A binder to this site on the MobA-like NTP transferase domain-containing protein from Alphaproteobacteria had to cover exposed nonpolar side chains while accommodating the charges around them, basic on one side and acidic on the other. The starting design was an 86-residue helical minibinder.

Target sequence: MIRVGLVLAAGQSWRFGSENKLLQLYNGLPLADHVADTFRAVPLDHRIVVVSDPQVAALFDGFDVVHLDDGTSEQSRSLRHGVRHAVHRGAERLLIGLADMPLVDAGTLTQILTGCTDTTASCARGVAGPMPPACFPTAMLSDLMTLKGDRGAGALLRDIPVAAQVLVPPDRLRDVDTPADLAGLDQPGSKT

Starting binder: SLEEEFEFFLKLREEYRELLEEKAKNMSDEEKAKQKDKLKLFEKVFVDLYFYFDDELAEEIGPDEEEVEELLKVAKDLLEEVRNAQ

This is the structural model for those sequences.
């Protein structure tokens, strides 16, 4: 079985001004380093990162780098480029993660990966319902090409059966969009 | 037009998946292995076709009508193979 990991790391950081949020430090490492290390710990045959910033790309040693021009920053566009690369690698399982979710651990990713069957996708389940990370089988890969906008795979995640959704503590599913989000990663169950 | 032909095959893509799903209920392990390779080729072909016909993505790689015609021919041949193997 060919298992491919895909990290989406080309997102714009408008709320960080001219700085790339993925290069901001958390526990002494750039935010994206946490995700790169986590994906290295999952049993995958190939690892892909979709990225627009060369400094972010440099954090992903051992990954196939899909480099996008800065004008193509929508998550769904990044995903479509990554999926094309994955099918050319012969992907039979495609495990998709976001570079701005640094607290997802390798155990969670491995549960999502093994929960994916030939006919059923799998994903994380947060407070608001199904969400990334997610894993898709061969038969669903071309469906990912129909996605639009900045929500990524959201519409397809809603069709995933509850039995294929991995319950994850909400603190591990935090994404970072603002400097306040980054500062909040040290405060479990933050009320603000 | 090639666009009309692609839209036609998008509708047939769901027929192909339904046929594969029905057949998989009764497949031996050997048959499943062969079907897996065909499914991978089918998904790769449609991923490439989506890339070609996506206005945003097509501007990056540029359309090649000969390449699109070959992809559509492969898609047609795959669908006919599944239909004829009933």
């Amino acid at each position: 079985m060919i298992r491919v990991g895909l990290v989406l790391a080309a997102g714009q950081s408008w709320r960080f001004g001219s700085e790339n949020k993925l290069l901001q430090l958390y526990n002494g490492l750039p935010l994206a380093d946490h995700v790169a290390d986590t994906f290295r710990a999952v049993p995958l045959d190939h690892r892909i990162v979709v990225v627009s910033d060369p400094q972010v790309a440099a954090l992903f040693d051992g990954f196939d780098v899909v480099h996008l021009d800065d004008g193509t920053s929508e998550q769904s566009r990044s995903l479509r480029h990554g999926v094309r690369h994955a099918v050319h690698r012969g992907a039979e399982r495609l495990l998709i993660g976001l570079a701005d979710m640094p607290l997802v651990d390798a155990g969670t990713l491995t549960q999502i990966l093994t929960g994916c069957t030939d006919t059923t996708a799998s994903c994380a389940r947060g407070v608001a319902g199904p969400m990334p990370p997610a894993c898709f089988p061969t038969a669903m890969l071309s469906d990912l090409m129909t996605l639009k906008g900045d929500r990524g795979a959201g519409a397809l995640l809603r069709d995933i059966p509850v039995a294929a959704q991995v319950l994850v503590p909400p603190d591990r599913l935090r994404d970072v969009d603002t400097p306040a989000d980054l500062a909040g990663l040290d405060q479990p169950g933050s009320k603000t | 037009s090639l666009e009309e032909e692609f839209e036609f095959f998008l509708k047939l893509r769901e027929e192909y998946r339904e046929l594969l799903e029905e057949k998989a209920k009764n497949m031996s392990d050997e048959e499943k292995a062969k079907q897996k390779d065909k499914l991978k080729l089918f998904e790769k072909v449609f991923v490439d076709l989506y890339f070609y016909f996506d206005d945003e993505l097509a501007e990056e790689i540029g359309p090649d009508e000969e390449e699109v015609e070959e992809l559509l021919k492969v898609a047609k041949d795959l669908l006919e193979e599944v239909r004829n193997a009933q």

Binder helix 2 lay across target V87, A139 and M145, between a basic helix (R77, R80, R84) and the acidic E92 and D143. All structures and changes in binding were computed predictions, not laboratory measurements. Each candidate was compared with its parent, the best design up to that point.

## Candidate 1

K36H+K40V+E43I+E56M lowered predicted affinity. Binder K36 and K40 had formed salt bridges with target E92, whereas H36 offered only a hydrogen bond and V40 only packing against target T138. I43 could not reproduce the hydrogen bonds from E43 to target S142, and M56 gave up salt bridges to target R77 and R80. The combined loss of polar partners probably explained the decline.

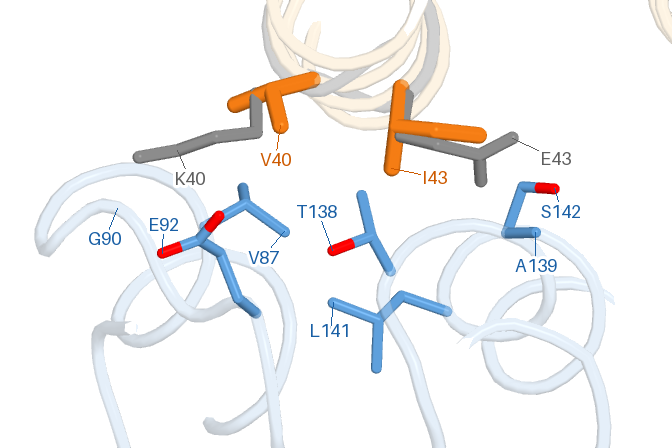
Binder E43I and K40V near target E92, T138 and S142, with old side chains gray, new ones orange and target residues blue. These views use one predicted model apiece and draw its polar contacts as dashes; a bond that most other predictions lack is treated as absent in the text.

## Candidate 2

With R17Y+F51L+L57F+E60D, the modelled interaction became weaker. Y17 packed against target A139 but lacked the R17 salt bridge to target D143. The smaller L51 still reached target R84 and M145, but not R80 or H81. Neither F57 nor D60 held a lasting contact, leaving the basic helix less covered.

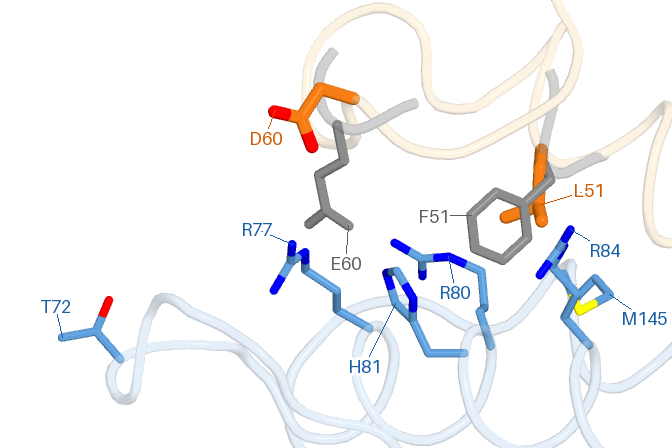
Binder F51L and E60D near target R77, R80, H81, R84 and M145.

## Candidate 3

Predicted affinity was much lower for S1G+R13V+R17K+K44I. V13 lost the bonds from R13 to target S142 and D143. K17 retained both partners but not the arginine's hydrogen bond to the target A139 backbone. I44 touched target V87 but no longer H88, and position 1 stayed outside the interface. Thinning the polar network around D143 may have been costly.

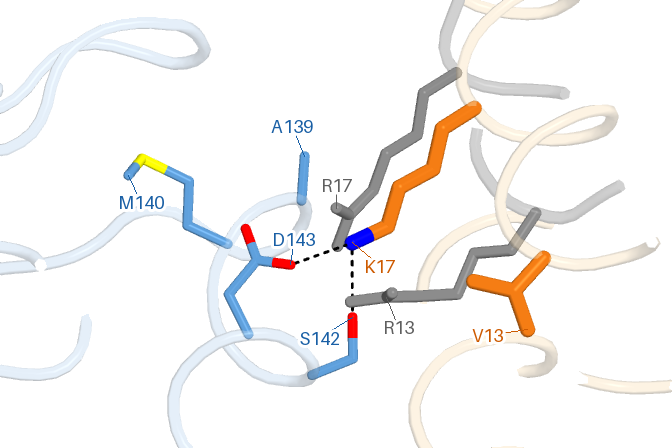
Binder R17K and R13V near target A139, S142 and D143.

## Candidate 4

K32R+V82L strengthened the modelled interaction, and this candidate became the parent. Neither position contacted the target consistently, before or after. Elsewhere, binder F46 gained packing against target S142 and an unfavorable approach of binder E14 to target D143 disappeared, while binder L57 lost contact with target R77. Any benefit appeared to be indirect.

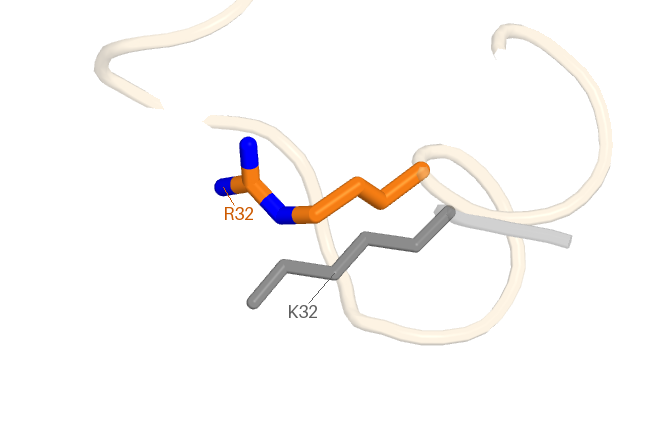
Binder K32R, with no target residue close enough to be drawn.

## Candidate 5

E56Q+E60F gave lower predicted affinity. The neutral Q56 exchanged a salt bridge to target R80 for a backbone hydrogen bond with target R77. Position 60 had no persistent contact in either this candidate or its parent. Binder R17 also lost its hydrogen bonds to target A139 and S142, so the cost may not have been purely local.

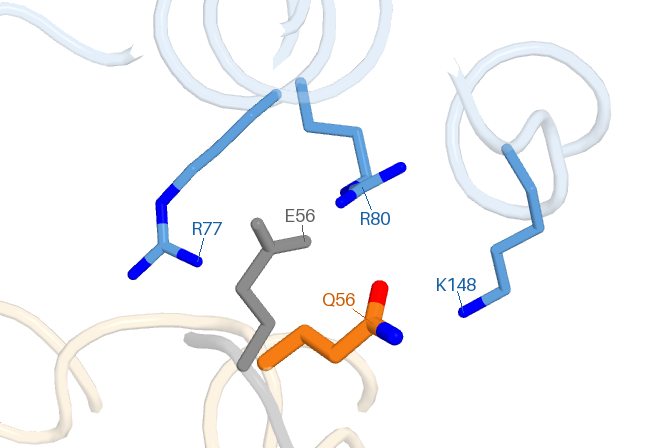
Binder E56Q near target R77, R80 and K148.

## Candidate 6

The modelled interaction was far weaker after E43D+E56Q. Binder E43 had packed against target T138 and A139 and hydrogen-bonded to both the side chain and backbone of S142. D43, one methylene shorter, only grazed this surface, and Q56 again lacked the salt bridge to target R80. Position 43 seemed to need reach as well as charge.

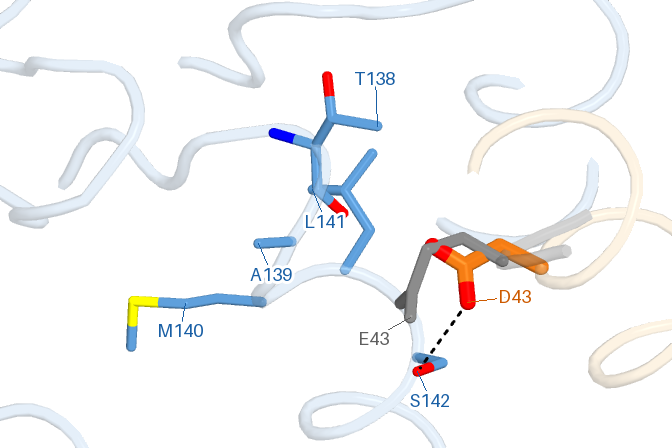
Binder E43D near target T138, A139 and S142.

## Candidate 7

E56S+E60F sharply reduced predicted affinity. S56 made a hydrogen bond to target R80 in place of the salt bridge, and F60 packed against target H81. The binder also shifted on the target, which made the loss hard to assign to either mutation.

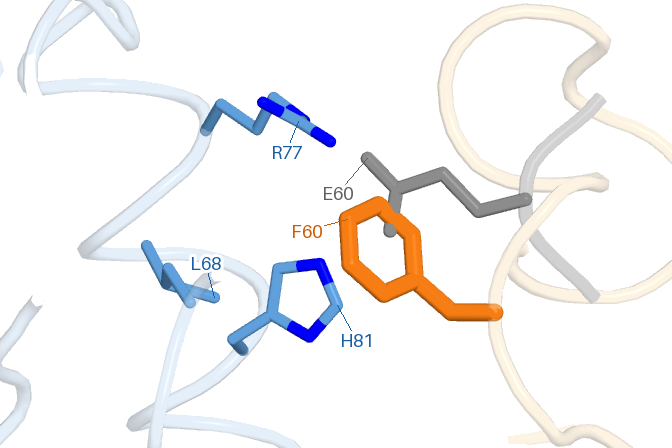
Binder E60F near target L68, R77 and H81.

## Candidate 8

K44V+D48E left predicted affinity essentially unchanged, and the parent was retained. V44 kept contact with target V87 but not H88. E48 preserved the salt bridge to target R84 and the hydrogen bond to H88, and added packing against that histidine. Either acid appeared able to serve at position 48.

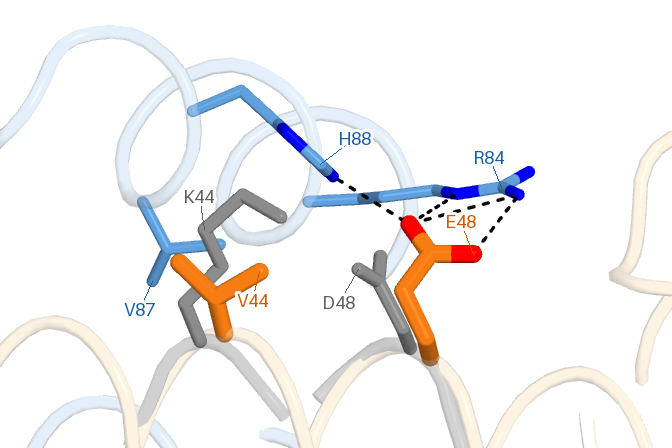
Binder D48E and K44V near target R84, V87 and H88.

## Candidate 9

A large drop in predicted affinity followed R17A+K44A+Y50F+E60L. A17 lost all of the arginine's bonds to target A139, S142 and D143, and A44 reached only target V87. F50 still packed against target M145 and T146 but, lacking a hydroxyl, no longer hydrogen-bonded to the M145 backbone. L60 found no partner. The missing polar bonds were a likely cause.

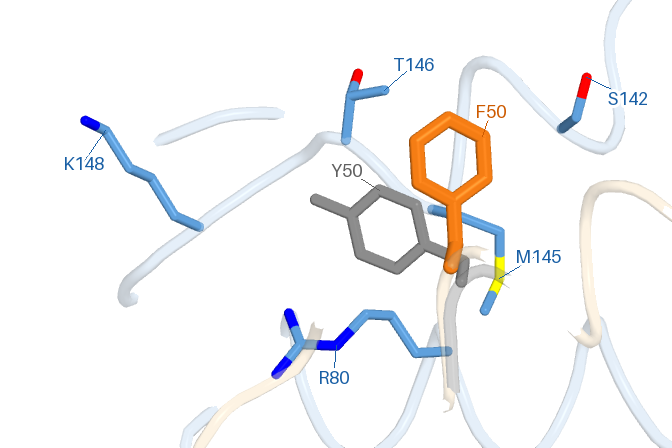
Binder Y50F near target S142, M145 and T146.

## Candidate 10

For F46I+D54E, the modelled interaction was about as strong as before, and neither mutation was kept. I46 packed against target S142 as F46 had. E54 lost the salt bridges from D54 to target R80 and K148, which suggested that these loop contacts contributed little.

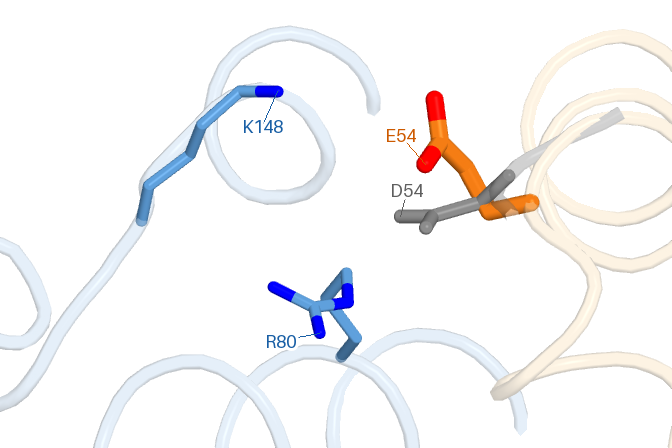
Binder D54E near target R80 and K148.

## Candidate 11

F46T+V47F+D54Q+L57K greatly weakened the modelled interaction. T46 scarcely reached target S142, and Q54 and K57 made no stable contacts. F47 kept the valine's partners, including target V87 and M145, and added L141, but binder K40 and E43 lost contacts nearby. The larger ring may have displaced helix 2, and K57 also brought positive charge toward the basic helix.

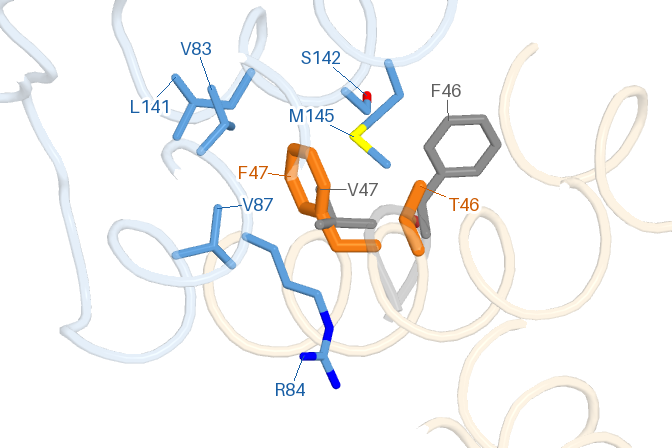
Binder V47F and F46T near target V87, L141, S142 and M145.

## Candidate 12

Predicted affinity fell steeply with D48K+R83K. The charge reversal at position 48 removed the salt bridge to target R84 and the hydrogen bond to H88. Binder Y50 also lost its bond to the target M145 backbone. Since binder position 83 lay outside the interface, D48K was the likelier cause.

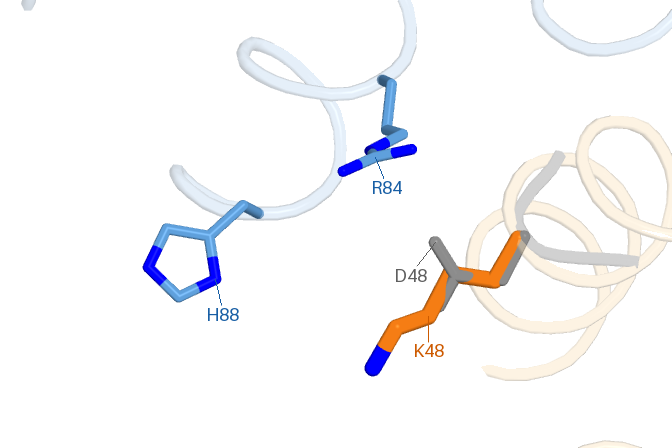
Binder D48K near target R84 and H88.

## Candidate 13

E43D+V47I produced a much weaker modelled interaction. D43 retained a hydrogen bond to target S142 but lost the one to its backbone, along with packing against T138 and A139. I47 kept most of the valine's contacts, except target V83. Together with candidate 6, this pointed to the shortened acid, although E43D was never tested alone.

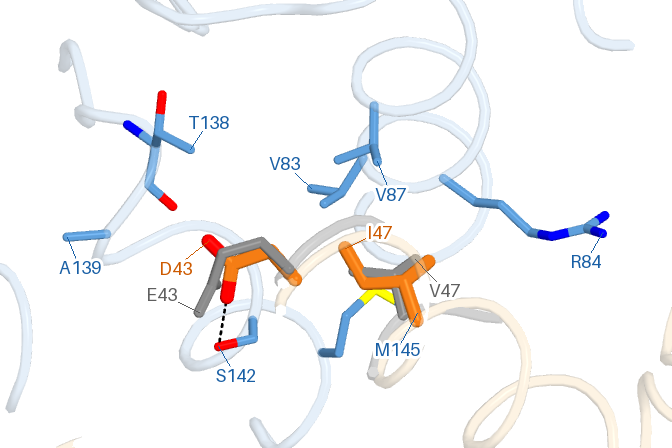
Binder V47I and E43D near target V87, T138, S142 and M145.

## Candidate 14

S1G+A24Y+K44I+I61V raised predicted affinity and provided the next parent. Y24 packed against target T119 and A139, which the alanine had not reached. I44 covered target V87 and H88 as the lysine had, V61 made a backbone hydrogen bond with target R84, and G1 remained uninvolved.

Binder L20 and K25 also joined the interface, and binder R32 paired with target D118 in place of binder K36. This broader footprint plausibly accounted for the gain. The presence of S1G and K44I here suggested that candidate 3 had suffered mainly from its arginine mutations.

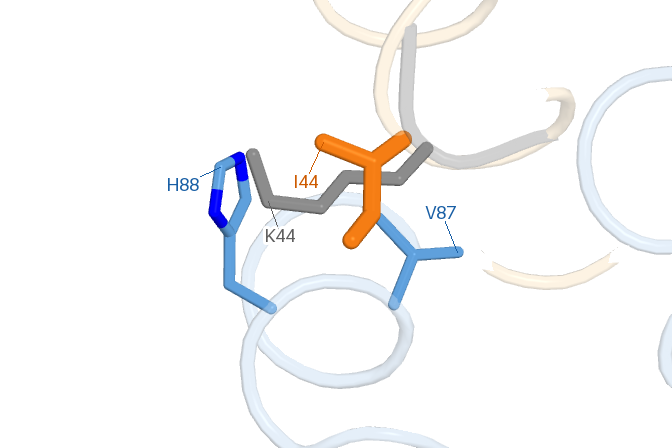
Binder K44I near target V87 and H88.

## Candidate 15

The modelled interaction grew stronger with L19F+P63L, and both mutations were kept. Neither position made a sustained target contact, before or after. Binder R32, L39 and F46 gained packing against target D118, T138 and S142, respectively, while binder E43 lost a hydrogen bond to the target L141 backbone. These small adjustments did not clearly explain the result.

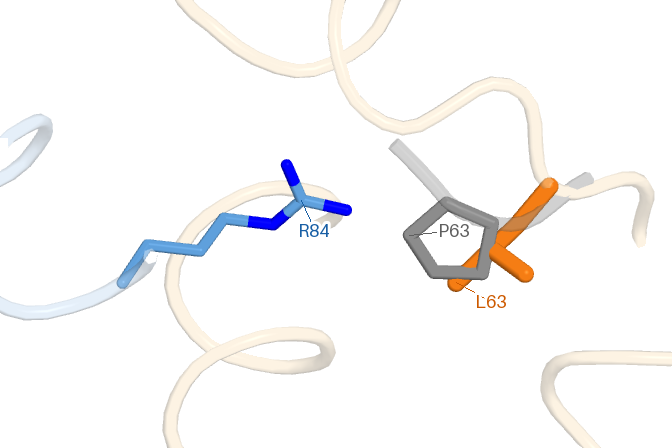
Binder P63L near target R84.

## Final design and site preferences

Candidate 15 was the best design overall, with a confidently modelled interface and much higher predicted affinity than the start. It carried S1G+L19F+A24Y+K32R+K44I+I61V+P63L+V82L.

Final binder: GLEEEFEFFLKLREEYREFLEEKYKNMSDEERAKQKDKLKLFEIVFVDLYFYFDDELAEEVGLDEEEVEELLKVAKDLLEELRNAQ

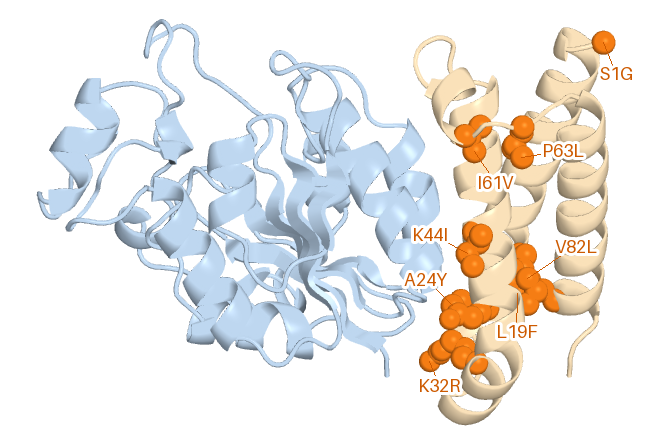
The final complex, with the target pale blue, the binder pale orange and side chains that differ from the start as orange spheres.

Because mutations came in groups, preferences at single positions remained inferences. The predictions favored a nonpolar face on binder helix 2, with a compact V47 against target V87 and M145, flanked by I44 and the aromatic Y50 and F51. They also favored extending helix 1 coverage to target T119 and A139, as Y24 did.

Around this core, the predictions favored matched polar groups: a full-length glutamate at binder position 43 for target S142, an acid at 48 for target R84 and H88, and arginine at 17 for target D143. Basic residues at binder positions 32, 36 and 40 suited target D118 and E92. Glutamates at 56 and 60, beside the basic helix, were also preferred, although their contacts varied between models. The changes to avoid were shortening E43, reversing the charge at 48, enlarging V47 and trading these charged residues for nonpolar ones.